# Minibinder mutations against an archaeal Mrr domain protein

The target was an archaeal restriction endonuclease type IV Mrr domain-containing protein, possibly a single domain of it.

Target sequence: MALLELMGKLIRGFIREEDLQRSNEELRELVYSLFENGFLRREKDGLAVLDKIALLEALLSRGFTVEYLASLFTWRDFEAFSDEVFARHGYSSLRNFRFSQGGRRFEVDLLALKKPLLLCVECKHYKKPRTTMPSKQSIERHVERAKALAKSIPSLTLDVGVSGWGHVKVVPLIITLTQEGIHKGVPVIPVFKLNTFLLELNSNIGLICSFEAEASNYSKLT

Starting minibinder sequence: STEREEELREMQRALEEFAEERVREFEEAMERGDDDDDDDDEEAQRLFLIVLLLNAIVMNRFQQ

All structures and binding outcomes described here were computational predictions, not measurements.

## Candidate 1: L49V

L49V was expected to hurt binding relative to the starting design. Leu49, in the binder's second helix, had rested against target Phe78, and with valine the complex could not be modelled reliably. Valine is shorter and less suited to helices, so it may have failed to reach the aromatic ring or unsettled the helix. The starting design remained the current lead.

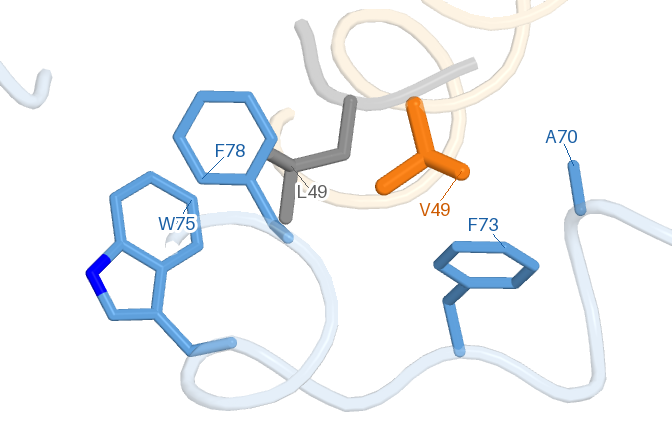
L49V near target Phe73, Trp75 and Phe78, with the old side chain in gray, the new one in orange and target residues in blue. Here and below, any dashes link polar atoms that lie close in one sampled model; the text follows the consensus of the predictions, so the two can differ.

## Candidate 2: L8D

The prediction for L8D was that it would hurt, and it was dropped. Leu8, in the binder's first helix, had only grazed target Leu199, yet the aspartate variant had no dependable placement. So small a contact hardly explained the result, although a charge beside a hydrophobic patch, or a less stable helix, could have contributed.

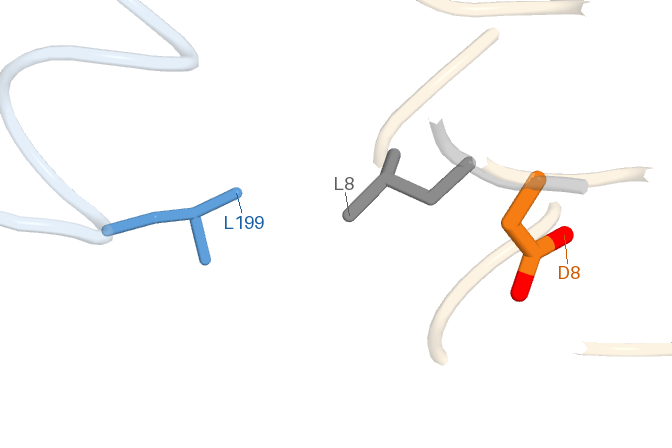
L8D and target Leu199.

## Candidate 3: F18Y

F18Y was expected to help and became the current lead. Phe18, in the binder's first helix, had leaned on target Val66, whereas Tyr18 formed a hydrogen bond with target Glu67. Binder Arg22 gave up its salt bridge to that glutamate, and binder Leu52 gained contact with target Val85. Tyrosine probably suited the site because it kept the ring and added a donor within reach of the carboxylate.

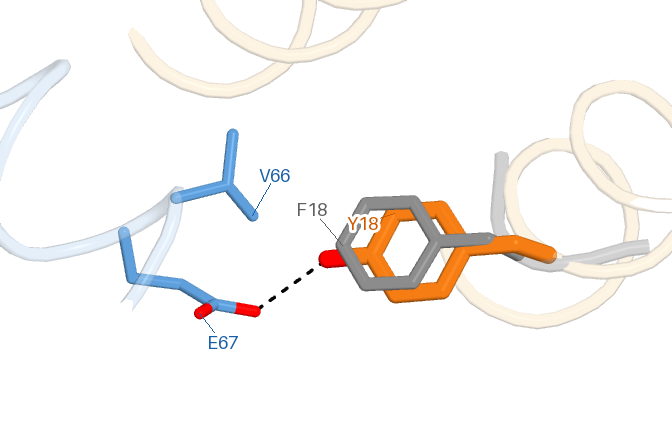
F18Y beside target Val66 and Glu67.

## Candidate 4: N55H

With N55H, predicted binding was badly hurt, and the current lead stayed. Asn55, in the binder's second helix, had hydrogen-bonded to the backbone of target Val191 and Asn195 and to the Asn195 side chain, while lying against target Val85. The histidine variant gave no trustworthy complex. A bulkier ring presumably could not reproduce the geometry of the small amide.

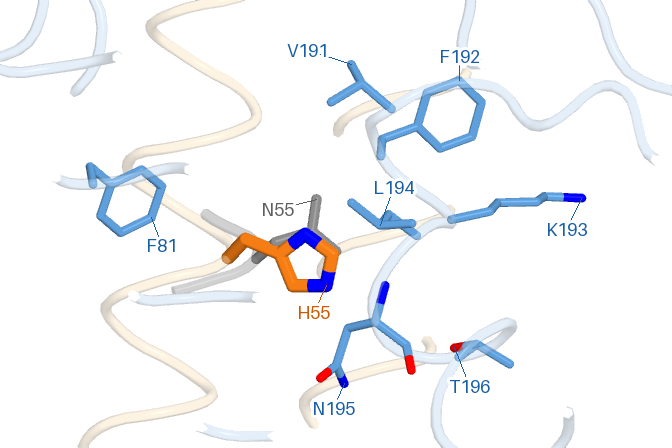
N55H among target Val191, Phe192, Leu194 and Asn195.

## Candidate 5: R46K

R46K was expected to make little difference and was not adopted. Arg46, in the binder's second helix, had only brushed target Ser71, and lysine made no lasting contact with the target. A salt bridge appeared between binder Asp37 and target Lys128, without a net benefit. Exchanging one long cation for another seemed harmless at this peripheral site.

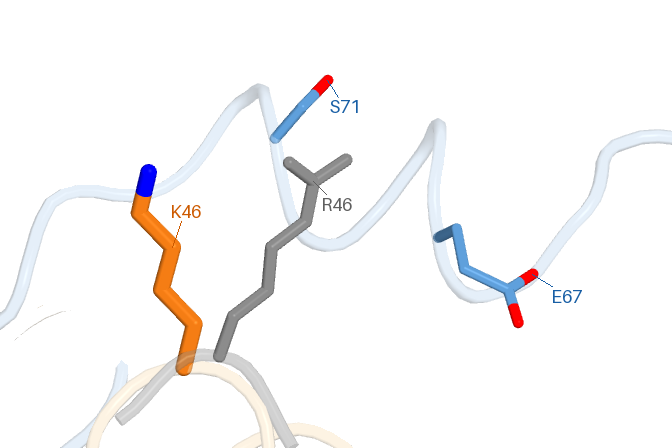
R46K near target Glu67 and Ser71.

## Candidate 6: M59Y

M59Y was set aside, as it was expected to hurt severely. Met59, late in the binder's second helix, had nestled against target Arg88, His89 and Asn195. With tyrosine, the binder's position became uncertain. Flexible methionine can bend to fit between neighbouring side chains, and a broad, rigid ring probably could not.

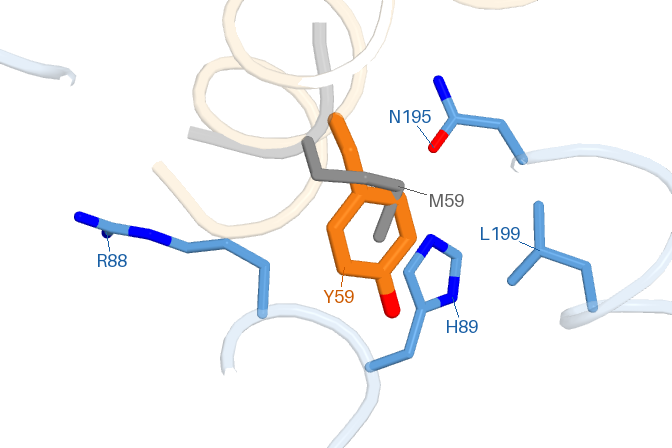
M59Y with target Arg88, His89, Asn195 and Leu199.

## Candidate 7: Q12R

The expectation for Q12R was that it would hurt a great deal, so the current lead was unchanged. Gln12, in the binder's first helix, had made hydrogen bonds to the backbone of target Phe192 and to target Asn195. No convincing arrangement emerged with arginine. Its side chain is longer, charged and unable to accept hydrogen bonds, making it a likely poor substitute for the amide.

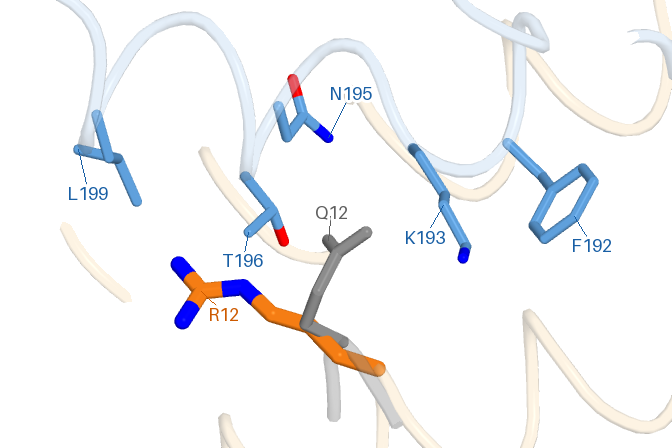
Q12R beside target Phe192, Lys193 and Asn195.

## Candidate 8: L52R

L52R was expected to hurt binding heavily and was discarded. Leu52, midway along the binder's second helix, had sat among target Phe81, Ser82, Val85 and Val191. The arginine variant could not be docked with any certainty. The likely cause was a large, charged group forced into a mostly hydrophobic hollow.

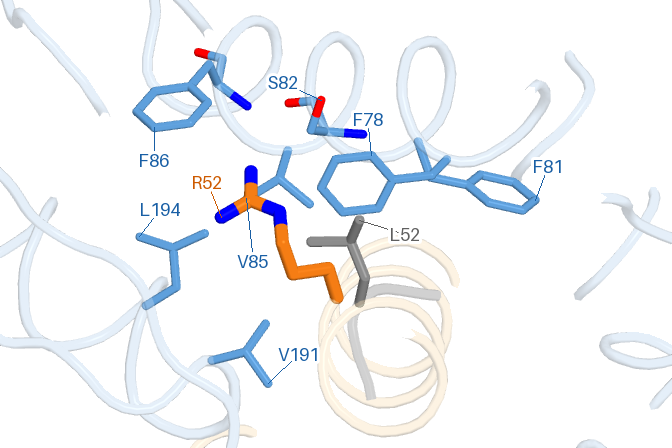
L52R, laid onto the earlier design's pose, among target Phe78, Phe81, Ser82, Val85 and Val191.

## Candidate 9: Y18N

Y18N, too, was expected to hurt greatly, and Tyr18 was retained. The binder's tyrosine had hydrogen-bonded to target Glu67, while asparagine left the binding mode unresolved. Asparagine can donate a hydrogen bond but was probably too short to reach. Since phenylalanine had also supported a complex, the ring itself appeared to matter.

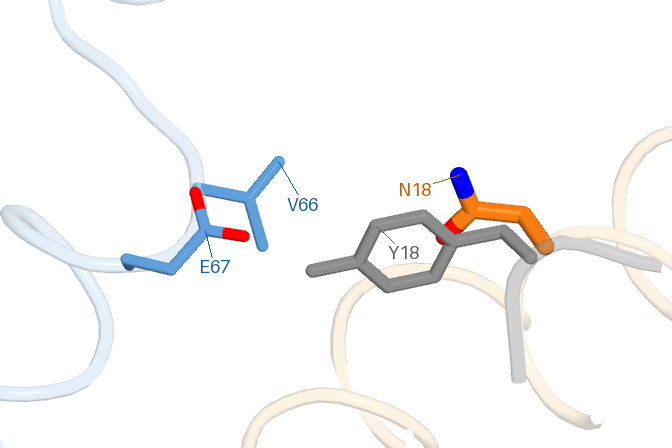
Y18N next to target Val66 and Glu67.

## Candidate 10: D40F

For D40F, the predicted effect was about neutral, and the current lead stood. Position 40 lay in the acidic stretch at the start of the binder's second helix, where neither aspartate nor phenylalanine held a persistent contact with the target. Binder Phe48 lost touch with target His125, at no evident cost. The new ring apparently found no partner.

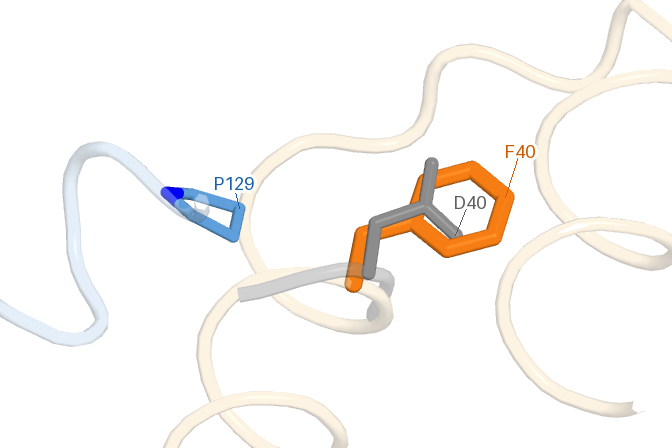
D40F and target Pro129.

## Candidate 11: D40W

D40W was expected neither to help nor to hurt and was not kept. Like the binder's original Asp40, tryptophan failed to settle against the target. A larger aromatic surface seemed to offer nothing at a position that did not engage the other chain.

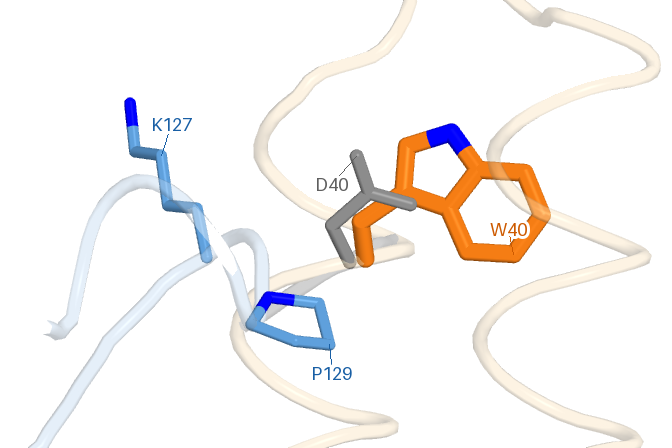
D40W near target Lys127 and Pro129.

## Candidate 12: N55R

In the prediction, N55R hurt sharply, and it went no further. It removed the binder amide that had bonded to target Val191 and Asn195, and no credible complex remained. With both histidine and arginine faring poorly, the site appeared to need asparagine's compact shape and its pairing of donor and acceptor, beyond polarity alone.

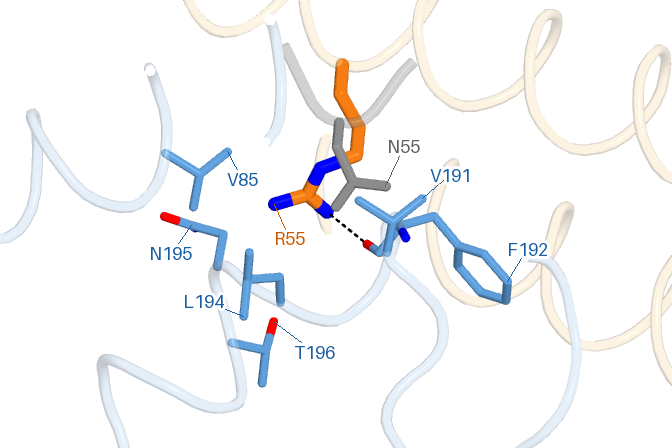
N55R among target Val85, Val191, Phe192 and Asn195.

## Candidate 13: Q45F

Q45F was expected to help, and it joined F18Y in the current lead. Gln45, in the binder's second helix, had touched target Trp75. Phe45 kept that contact and extended to target Thr74 and Tyr126. Nearby, binder Leu49 traded target Trp75 for Phe73. Binder Gln12 and Leu53 gained packing on target Asn195 and Ile53, respectively, while binder Leu54 and Asn60 lost theirs on target Val66 and Ile53. A ring plausibly filled this aromatic corner better than a polar amide.

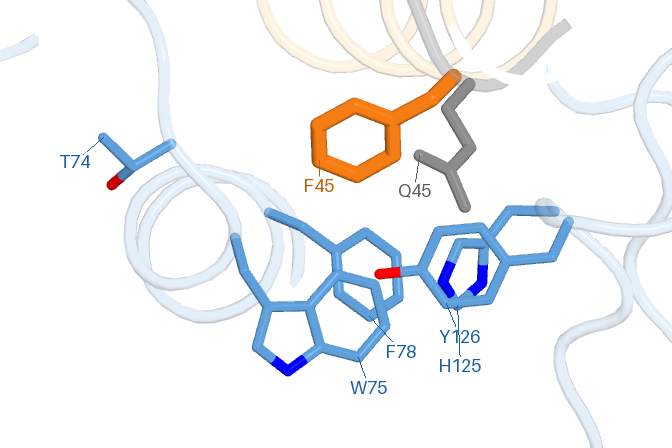
Q45F with target Thr74, Trp75, Phe78, His125 and Tyr126.

## Candidate 14: Q63F

Q63F was expected to hurt markedly and was rejected. Gln63, near the end of the binder's second helix, had lain against target Arg88 and hydrogen-bonded to both its backbone and side chain. Phenylalanine preserved the packing but could form no such bonds, which probably accounted for the loss. Binder Leu53 and Ala56 also parted from target Ile53 and Glu84, respectively, although binder Asn60 regained target Ile53.

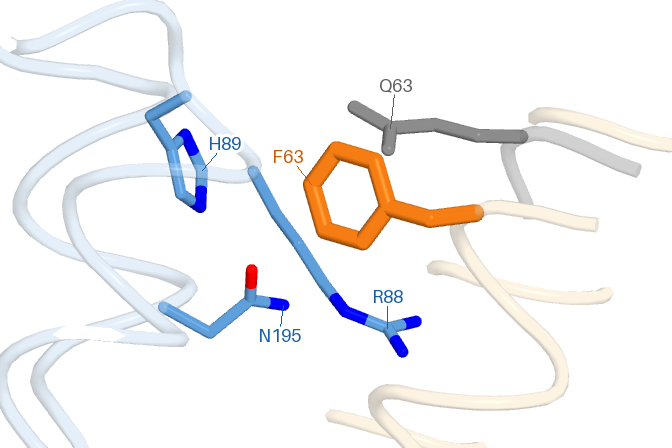
Q63F beside target Arg88, His89 and Asn195.

## Candidate 15: V51L

Binding was expected to be hurt by V51L, so valine stayed. At this site in the binder's second helix, both residues contacted target Val191 and Phe192. Elsewhere, the packing gained by binder Gln12 and Leu53 with Q45F disappeared, as did that of binder Ala56 on target Glu84, while binder Leu54 and Asn60 recovered their earlier contacts. The larger leucine may have nudged the helix out of its best fit.

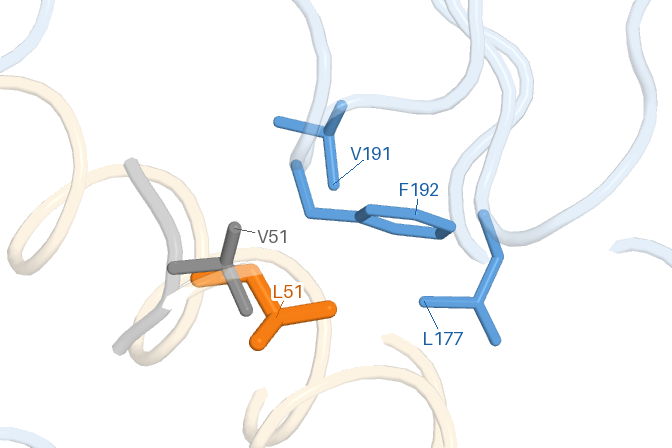
V51L against target Leu177, Val191 and Phe192.

## Candidate 16: D40F

D40F, this time in a binder carrying Q45F, was expected to hurt substantially and was not carried forward. Binder Asp40 had no stable target contact, and Phe40 merely skimmed target Tyr126. These contacts did not explain the drop. The same mutation had been neutral in candidate 10, so its effect may have depended on Phe45, which also touched that tyrosine.

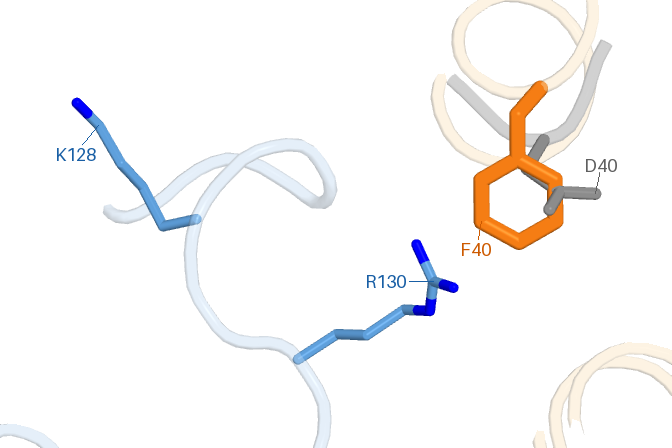
D40F near target Lys128 and Arg130.

## Candidate 17: N60R

N60R was expected to help and became the current lead. Asn60, in the binder's second helix, had touched and hydrogen-bonded to target Arg88. Arg60 instead formed salt bridges with target Asp51, Glu57 and Glu84 and lay along target Ile53, Glu84 and Arg88. Binder Leu15 gained contact with target Phe192, while binder Gln12 lost its packing on target Asn195. Reaching the acidic cluster apparently outweighed the nearby positive charge of Arg88.

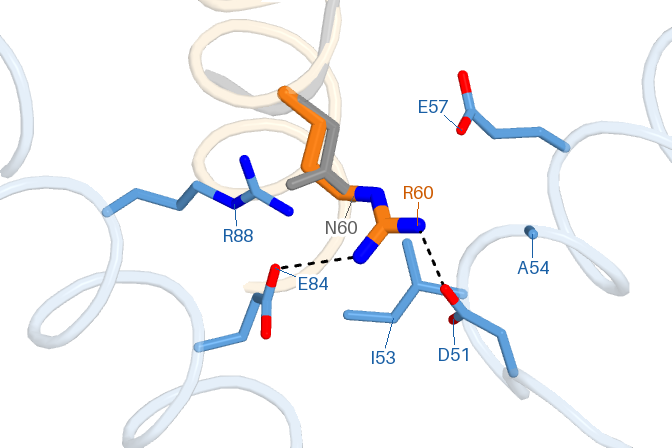
N60R among target Asp51, Ile53, Glu57, Glu84 and Arg88.

## The final design

The best design carried F18Y+Q45F+N60R. Its interface was modelled with confidence, and it was predicted to bind far better than the starting design.

Final sequence: STEREEELREMQRALEEYAEERVREFEEAMERGDDDDDDDDEEAFRLFLIVLLLNAIVMRRFQQ

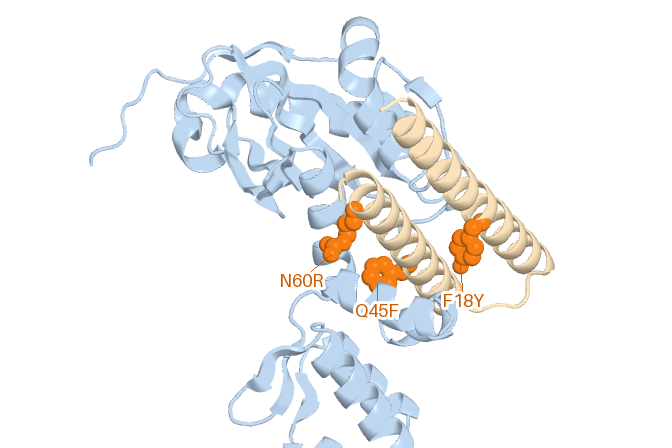
The whole final complex, with the target in pale blue, the binder in pale orange and the side chains that differ from the start as orange spheres.

## What this target wanted from a binder

The predictions favored a hydrophobic face on the binder's second helix. Phe48, Leu49, Leu52 and Leu53 together covered target Phe73, Phe78, Phe81 and Val191, though positions 48 and 53 were never varied. Leucine was preferred to valine at 49, valine to leucine at 51, and flexible methionine to tyrosine at 59. Phenylalanine at 45 extended this face to the corner around target Trp75.

Around that core, the predictions favored closely matched polar groups. The binder needed amides at Gln12 and Asn55 for target Asn195 and the backbone of Val191 and Phe192, and at Gln63 for target Arg88. Tyrosine at binder position 18 reached target Glu67, and arginine at 60 suited the acidic patch of target Asp51, Glu57 and Glu84.

The modelled results argued against adding charge at binder positions 8 or 52, replacing those amides with bulkier residues, or shrinking the ring at 18. Lysine at 46 brought no predicted gain. Aromatics at 40 were neutral at best, and phenylalanine there was strongly disfavored once Phe45 was present.